Single substitutions in a nanobody directed at RuvC

The nanobody covered a surface of bacterial RuvC, the Holliday junction endonuclease, made up of one face of a helix, a neighbouring strand and the loop between them. All structures and effects on binding described here came from computational prediction, not from experiment.

Target sequence: MALDLSLNSTGYAVLDWDSTLNKATVIELGHIDNKKQGRMKWSHGQKLTRIESIINCVIENHNVHTVVREKGVTRFNRATQVIFRVVGVTDLLIWKQLEVTVNEIGITEAKKLITGNGKAEKTEVAAKVQDFLTESVEFAVDDESDAVAVGVAYCLKLEGENKLNG

Starting nanobody: QVQLVESGGGLVQPGGSLRLSCAASGSISYILGMGWYRQAPGEQRESVASMLSGGIALYADSVKGRFTISRDNAKNTVALQMNSLKPEDTAVYYCHADVVEDRRRREYWGQGTQVTVSS

Predicted starting complex, target first:
């Protein structure tokens, strides 16, 4: 399972990787919309509860063995602090349910594995990631394409390591 | 195709009670959450209550302690028990479902049921 963590629009993808084809089949794809609706504003606790519940439900409905997210940035601003709260909740959930550590991949490395360019724009990454899928998918939002890109890039990284070892 | 069927609206005096029900049907792989939104005339739609797949309920502050959401997973149904109703609760109430259909997370809405709280 691959995650693009955000308080307001977490993307997730459940992928089945075929190492013979170097392609993923998208088993499930979605995003978690936590933006306020009308005059009601959800608290951070309510938003985190929704993220935790939905990700747990996805885990329970699939045979997930490996989880990966984008490696966190080291900048200390409010946006980064909020993202690390989501990281903490999801790390705790994944350990409790699967007893595994969530893997990480850096944004520059992920872009380079997918496009050949570590500085590629999101639109190029979203277009090129389709080359690594067994069938084309429509992304409803960037958070979905980012999640698929993280998962595909991680699988490509593991394939490169296996070739060096074998 | 997923369909939501609401029932249980109506006219009630202040302090009264109503129970809304919603059943989801169609090509559902599994349910991520079900709940209720409401919209008063001239206002934006707002969340009222949500039942998450893990059995956790979330409520709007304005209804907490008065409304109770419950679920029957075997029947893909959710119910909203609305007690101590106020004129401010007057709205069209929409069932909402967050589901996985054909490998995609999708949202569905019911047609709405009118709740009127008036003397």

Residues are numbered sequentially along each chain, without an antibody numbering scheme. Initially, CDR1 and CDR2 lay mainly on the target helix (Q46 to N61), CDR3 ran along the strand (V26 to H31), and framework residues met the loop (G38 to W42). Each variant carried one substitution and was compared with the template, the best design up to that point.

1. I31P in CDR1 made the modelled interaction stronger. Isoleucine and proline alike only grazed target C57. Elsewhere, a hydrogen bond to the target's L29 backbone passed from binder R105 to R104, and some packing was lost. These contacts did not explain the gain, although proline may have stiffened the loop. The variant became the template.

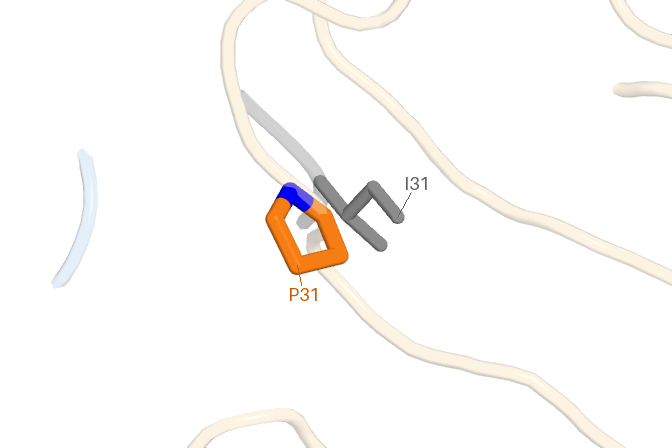
Close-up of I31P, with the old side chain gray and the new one orange; target residues, blue in these views, were too distant to be drawn. In every panel, a dashed line is a polar contact in that particular model; some don't hold up in repeat predictions, and the text doesn't count them.

2. Y59V in CDR2 left the modelled interaction essentially unchanged. The residue hydrogen-bonded to target Q46 through its backbone, which valine did equally well, so the aromatic ring appeared dispensable. The template kept Y59.

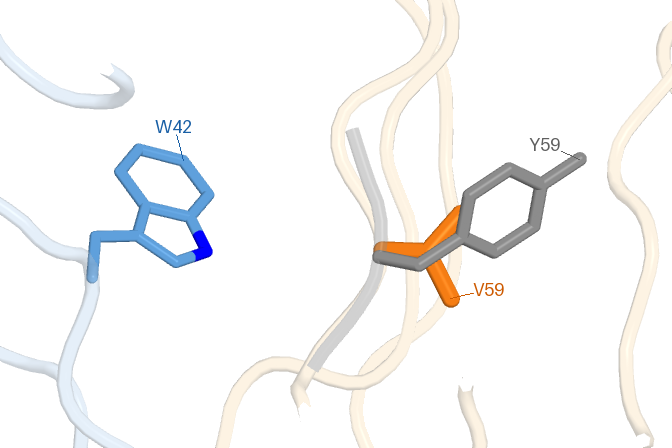
Close-up of Y59V with target W42.

3. With D98E in CDR3, the nanobody was expected to be a stronger binder. Aspartate had scarcely reached target R50 and I54, whereas glutamate, one methylene longer, formed a salt bridge with R50. Binder R105 also regained its backbone bond to target L29 and no longer lay near the like charge of R50. The added reach probably accounted for the gain, and E98 joined P31 in the template.

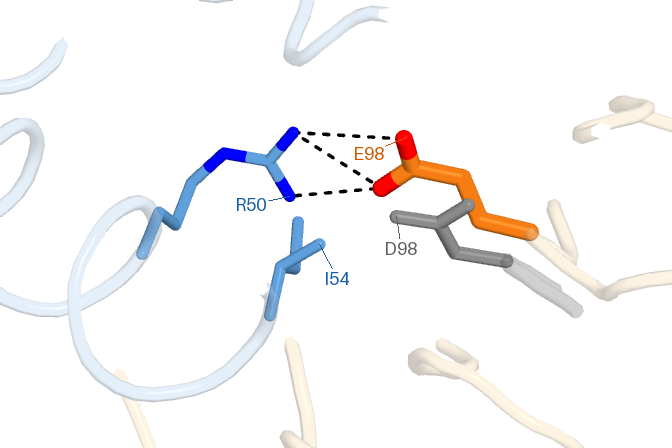
Close-up of D98E with target R50 and I54.

4. Y30F in CDR1 was expected to give a much weaker binder. Tyrosine had hydrogen-bonded to target E28 and packed against E28, C57 and N61; phenylalanine retained only the N61 contact. Binder L32 also lost its packing on target I54. Since the two side chains differ by just a hydroxyl, its bond to E28 probably anchored the ring. Y30 was retained.

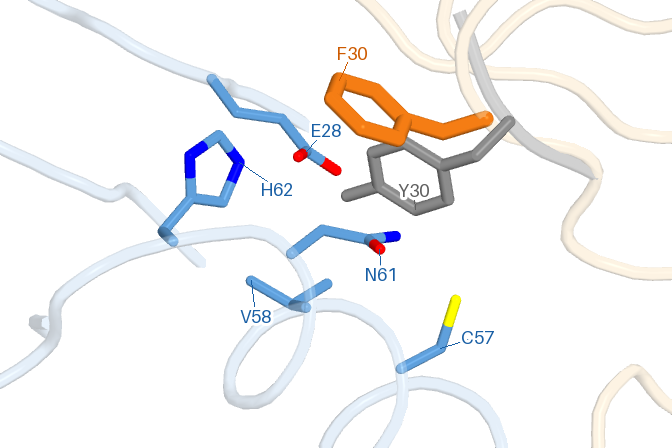
Close-up of Y30F with target E28, C57, V58, N61 and H62.

5. The modelled interaction got weaker with L58G in CDR2. Leucine had lain against target W42, Q46, T49 and R50, while glycine made no lasting contact, and the adjacent binder Y59 lost its bond to Q46. Removing the side chain presumably left this patch unfilled. The substitution was dropped.

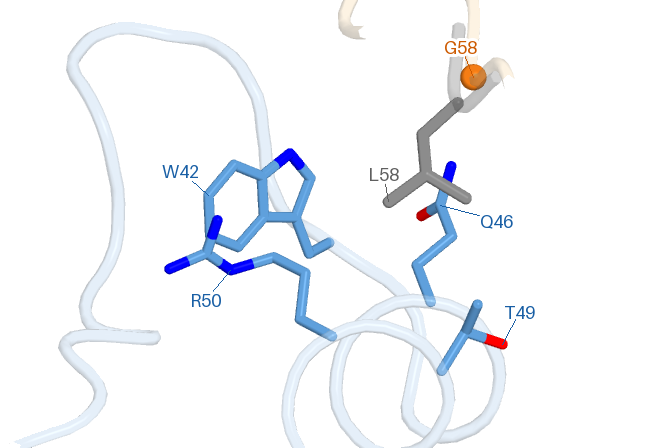
Close-up of L58G with target W42, Q46, T49 and R50.

6. R105K in CDR3 made no appreciable difference to the modelled interaction. Arginine had hydrogen-bonded to target L29 and H31 but sat near the positively charged K36. Lysine, also positive, kept the packing on H31 and the bond to its backbone, lost the other bonds and added packing on target Y12. These changes may have offset one another, and the template stood.

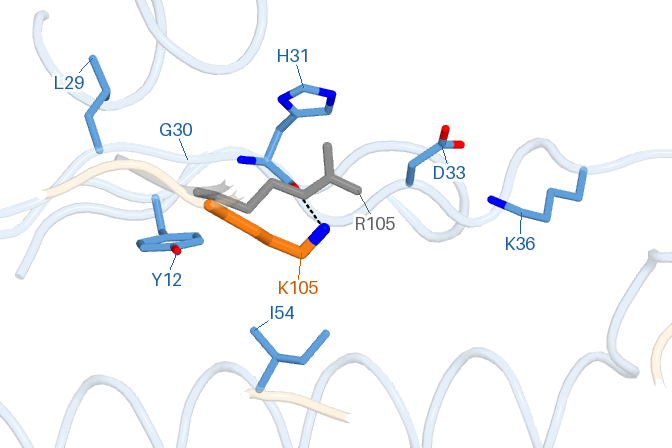
Close-up of R105K with target Y12, L29, G30, H31, D33, K36 and I54.

7. The CDR2 variant S53A was expected to bind about as well as the template. Both side chains made only marginal contact with the target's own S53 and with C57, suggesting that the hydroxyl contributed little. It was not carried forward.

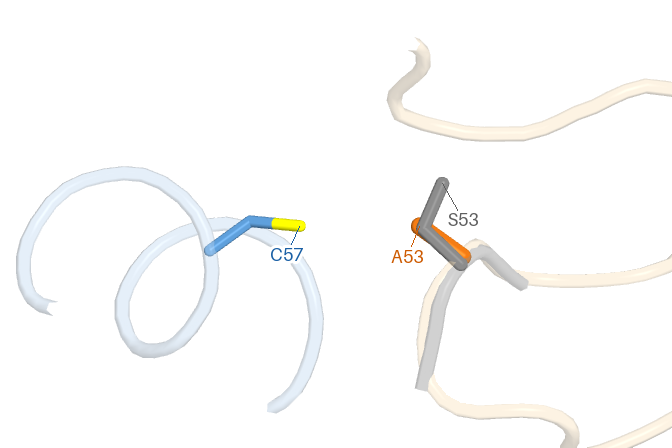
Close-up of binder S53A with target C57.

8. R105Y in CDR3 strengthened the modelled interaction. Tyrosine gave up arginine's hydrogen bonds to target H31, but kept the backbone pairing with L29 and packed on G30 and H31. It also removed the positive charge near target K36. Framework Y37 and R45 gained contacts with target M40, though they had done so with lysine too, without benefit. An uncharged side chain therefore seemed to suit this site better. The variant became the template.

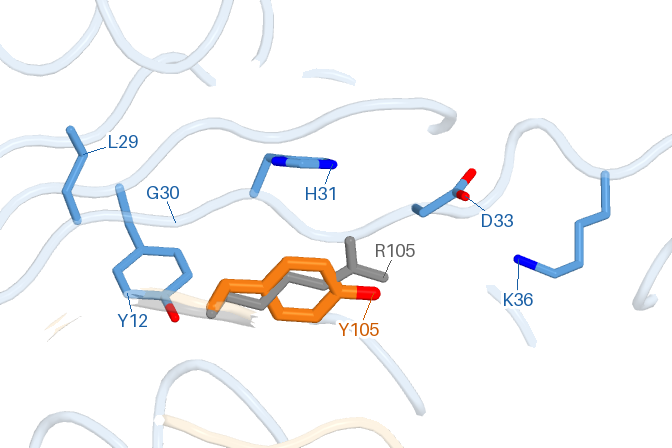
Close-up of R105Y with target Y12, L29, G30, H31, D33 and K36.

9. R104N in CDR3 yielded what was expected to be a weaker binder. Arginine had packed on target L29, hydrogen-bonded to the E138 backbone and formed a salt bridge with E144. The shorter, neutral asparagine merely brushed L29, and framework E46 lost its salt bridge to target R39. Length and positive charge probably both mattered at this acidic patch, and R104 stayed.

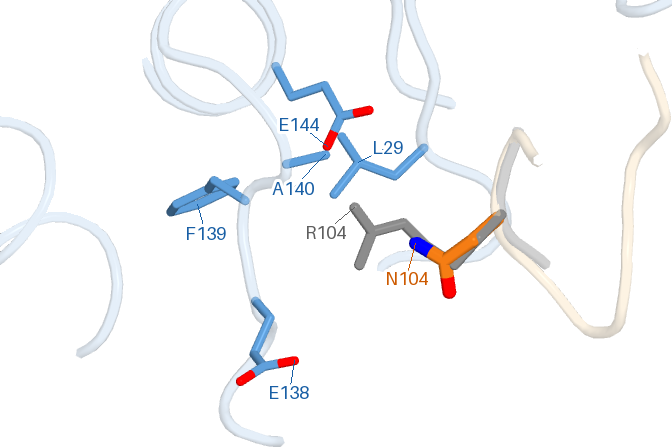
Close-up of R104N with target L29, E138, F139, A140 and E144.

10. After Y105I in CDR3, the modelled interaction was about as strong as before. Isoleucine packed on target Y12, replacing tyrosine's contacts with L29, G30 and H31, and several framework contacts with the target loop disappeared. This tolerance suggested that the lack of charge mattered more than the ring. The template kept Y105.

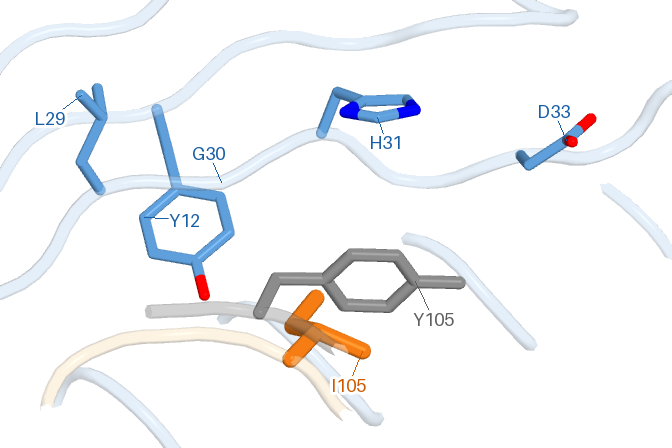
Close-up of Y105I with target Y12, L29, G30, H31 and D33.

11. L58Y in CDR2 weakened the modelled interaction. Tyrosine still packed on target W42 and R50 but lost leucine's contacts with Q46 and T49, and the framework lost contacts with target R39 and M40. Taken with the glycine variant, this pointed to a site that fitted a medium-sized aliphatic side chain. L58 was kept.

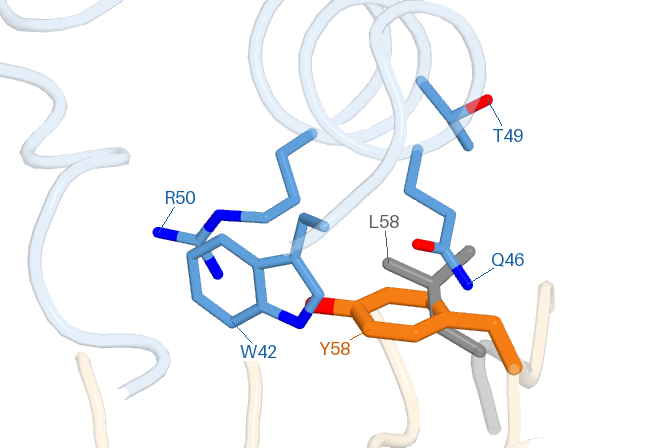
Close-up of L58Y with target W42, Q46, T49 and R50.

12. For S50Y in CDR2, the expected binding was little changed. Serine and tyrosine each packed on target W42, so the ring was accommodated but found no new partner. The template was left as it was.

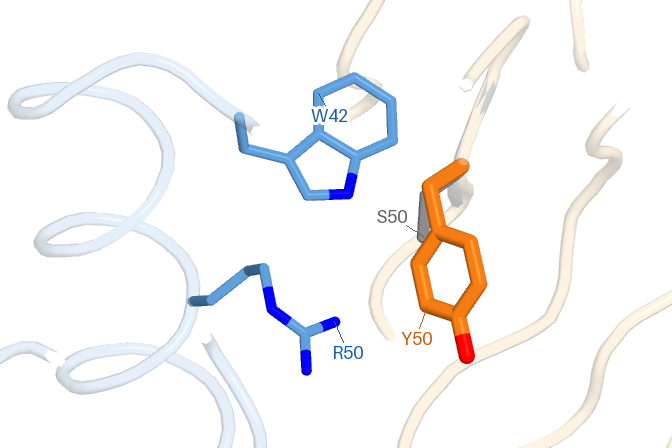
Close-up of S50Y with target W42 and R50.

13. L32F in CDR1 was expected to be neither a stronger nor a weaker binder. Phenylalanine preserved leucine's packing on target I54 and C57 and extended it to Y12 and V58. The largely hydrophobic patch evidently had room for a ring, but the extra contact brought no clear benefit. L32 remained.

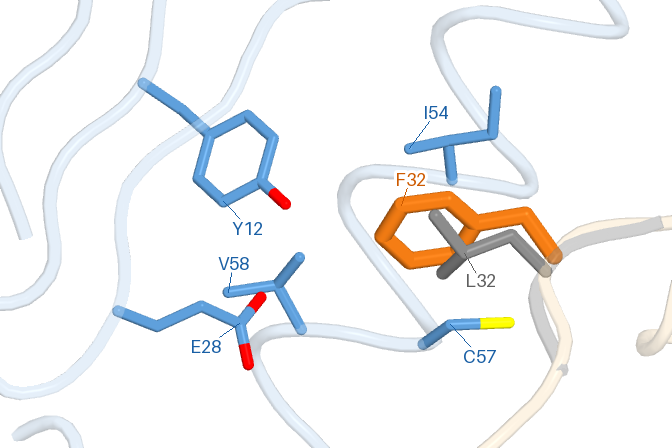
Close-up of L32F with target Y12, E28, I54, C57 and V58.

14. The modelled interaction became weaker with L52A in CDR2. Leucine had rested on target T49, R50 and S53, whereas alanine hardly reached S53. The nanobody shifted on the target, gaining hydrogen bonds to Q37, R39 and R50 but losing, among other contacts, the salt bridge from binder E43 to R39. The leucine probably helped to seat CDR2 on the helix, and it was retained.

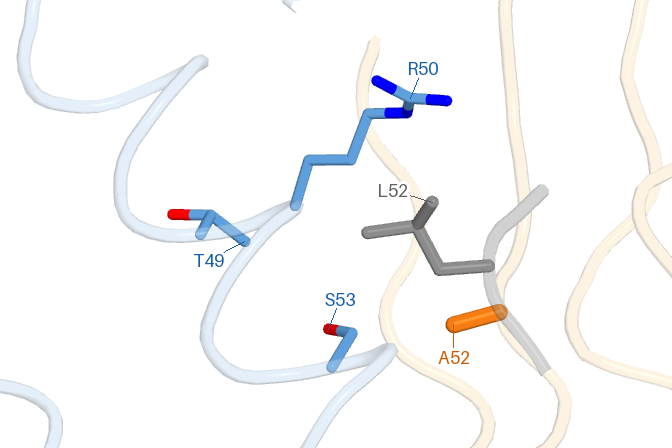
Close-up of L52A with target T49, R50 and S53.

15. L32Y in CDR1 was expected to make a weaker binder. Like phenylalanine, tyrosine added target Y12 and V58 to leucine's contacts with I54 and C57. It also hydrogen-bonded to target E28, while binder Y30 lost its packing on that residue. Because phenylalanine had been tolerated, the hydroxyl was the likely cause, perhaps by disturbing the fit of Y30. The substitution was not adopted.

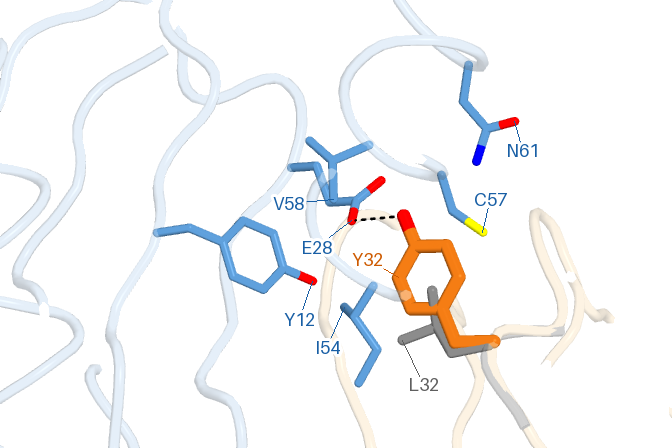
Close-up of L32Y with target Y12, E28, I54, C57, V58 and N61.

The best design was variant 8, which combined I31P, D98E and R105Y. It was expected to be a much stronger binder than the starting nanobody, and its interface was predicted with confidence.

Final nanobody: QVQLVESGGGLVQPGGSLRLSCAASGSISYPLGMGWYRQAPGEQRESVASMLSGGIALYADSVKGRFTISRDNAKNTVALQMNSLKPEDTAVYYCHAEVVEDRRYREYWGQGTQVTVSS

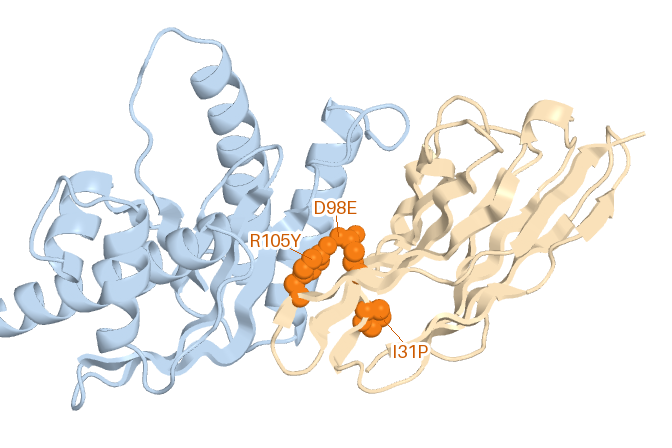
The final complex, with the target pale blue, the binder pale orange and the side chains that differ from the start shown as orange spheres.

For this target, the predictions favored a tyrosine at binder position 30, bonded to target E28, and leucines at 52 and 58, covering the helix around target T49 and R50. They also favored long charged side chains facing opposite charges: glutamate at 98 for target R50 and arginine at 104 for target E144. Proline was preferred to isoleucine at 31, an uncharged tyrosine or isoleucine served at 105, and a nonpolar leucine or phenylalanine suited 32. Binder R103 on the strand and the framework on the target loop added contacts that were not tested directly, while the substitutions at 50, 53 and 59 mattered little. The changes to avoid, according to the models, were removing the hydroxyl at 30, introducing one at 32, truncating 52 or 58, placing a bulky ring at 58, and using a short neutral residue at 104.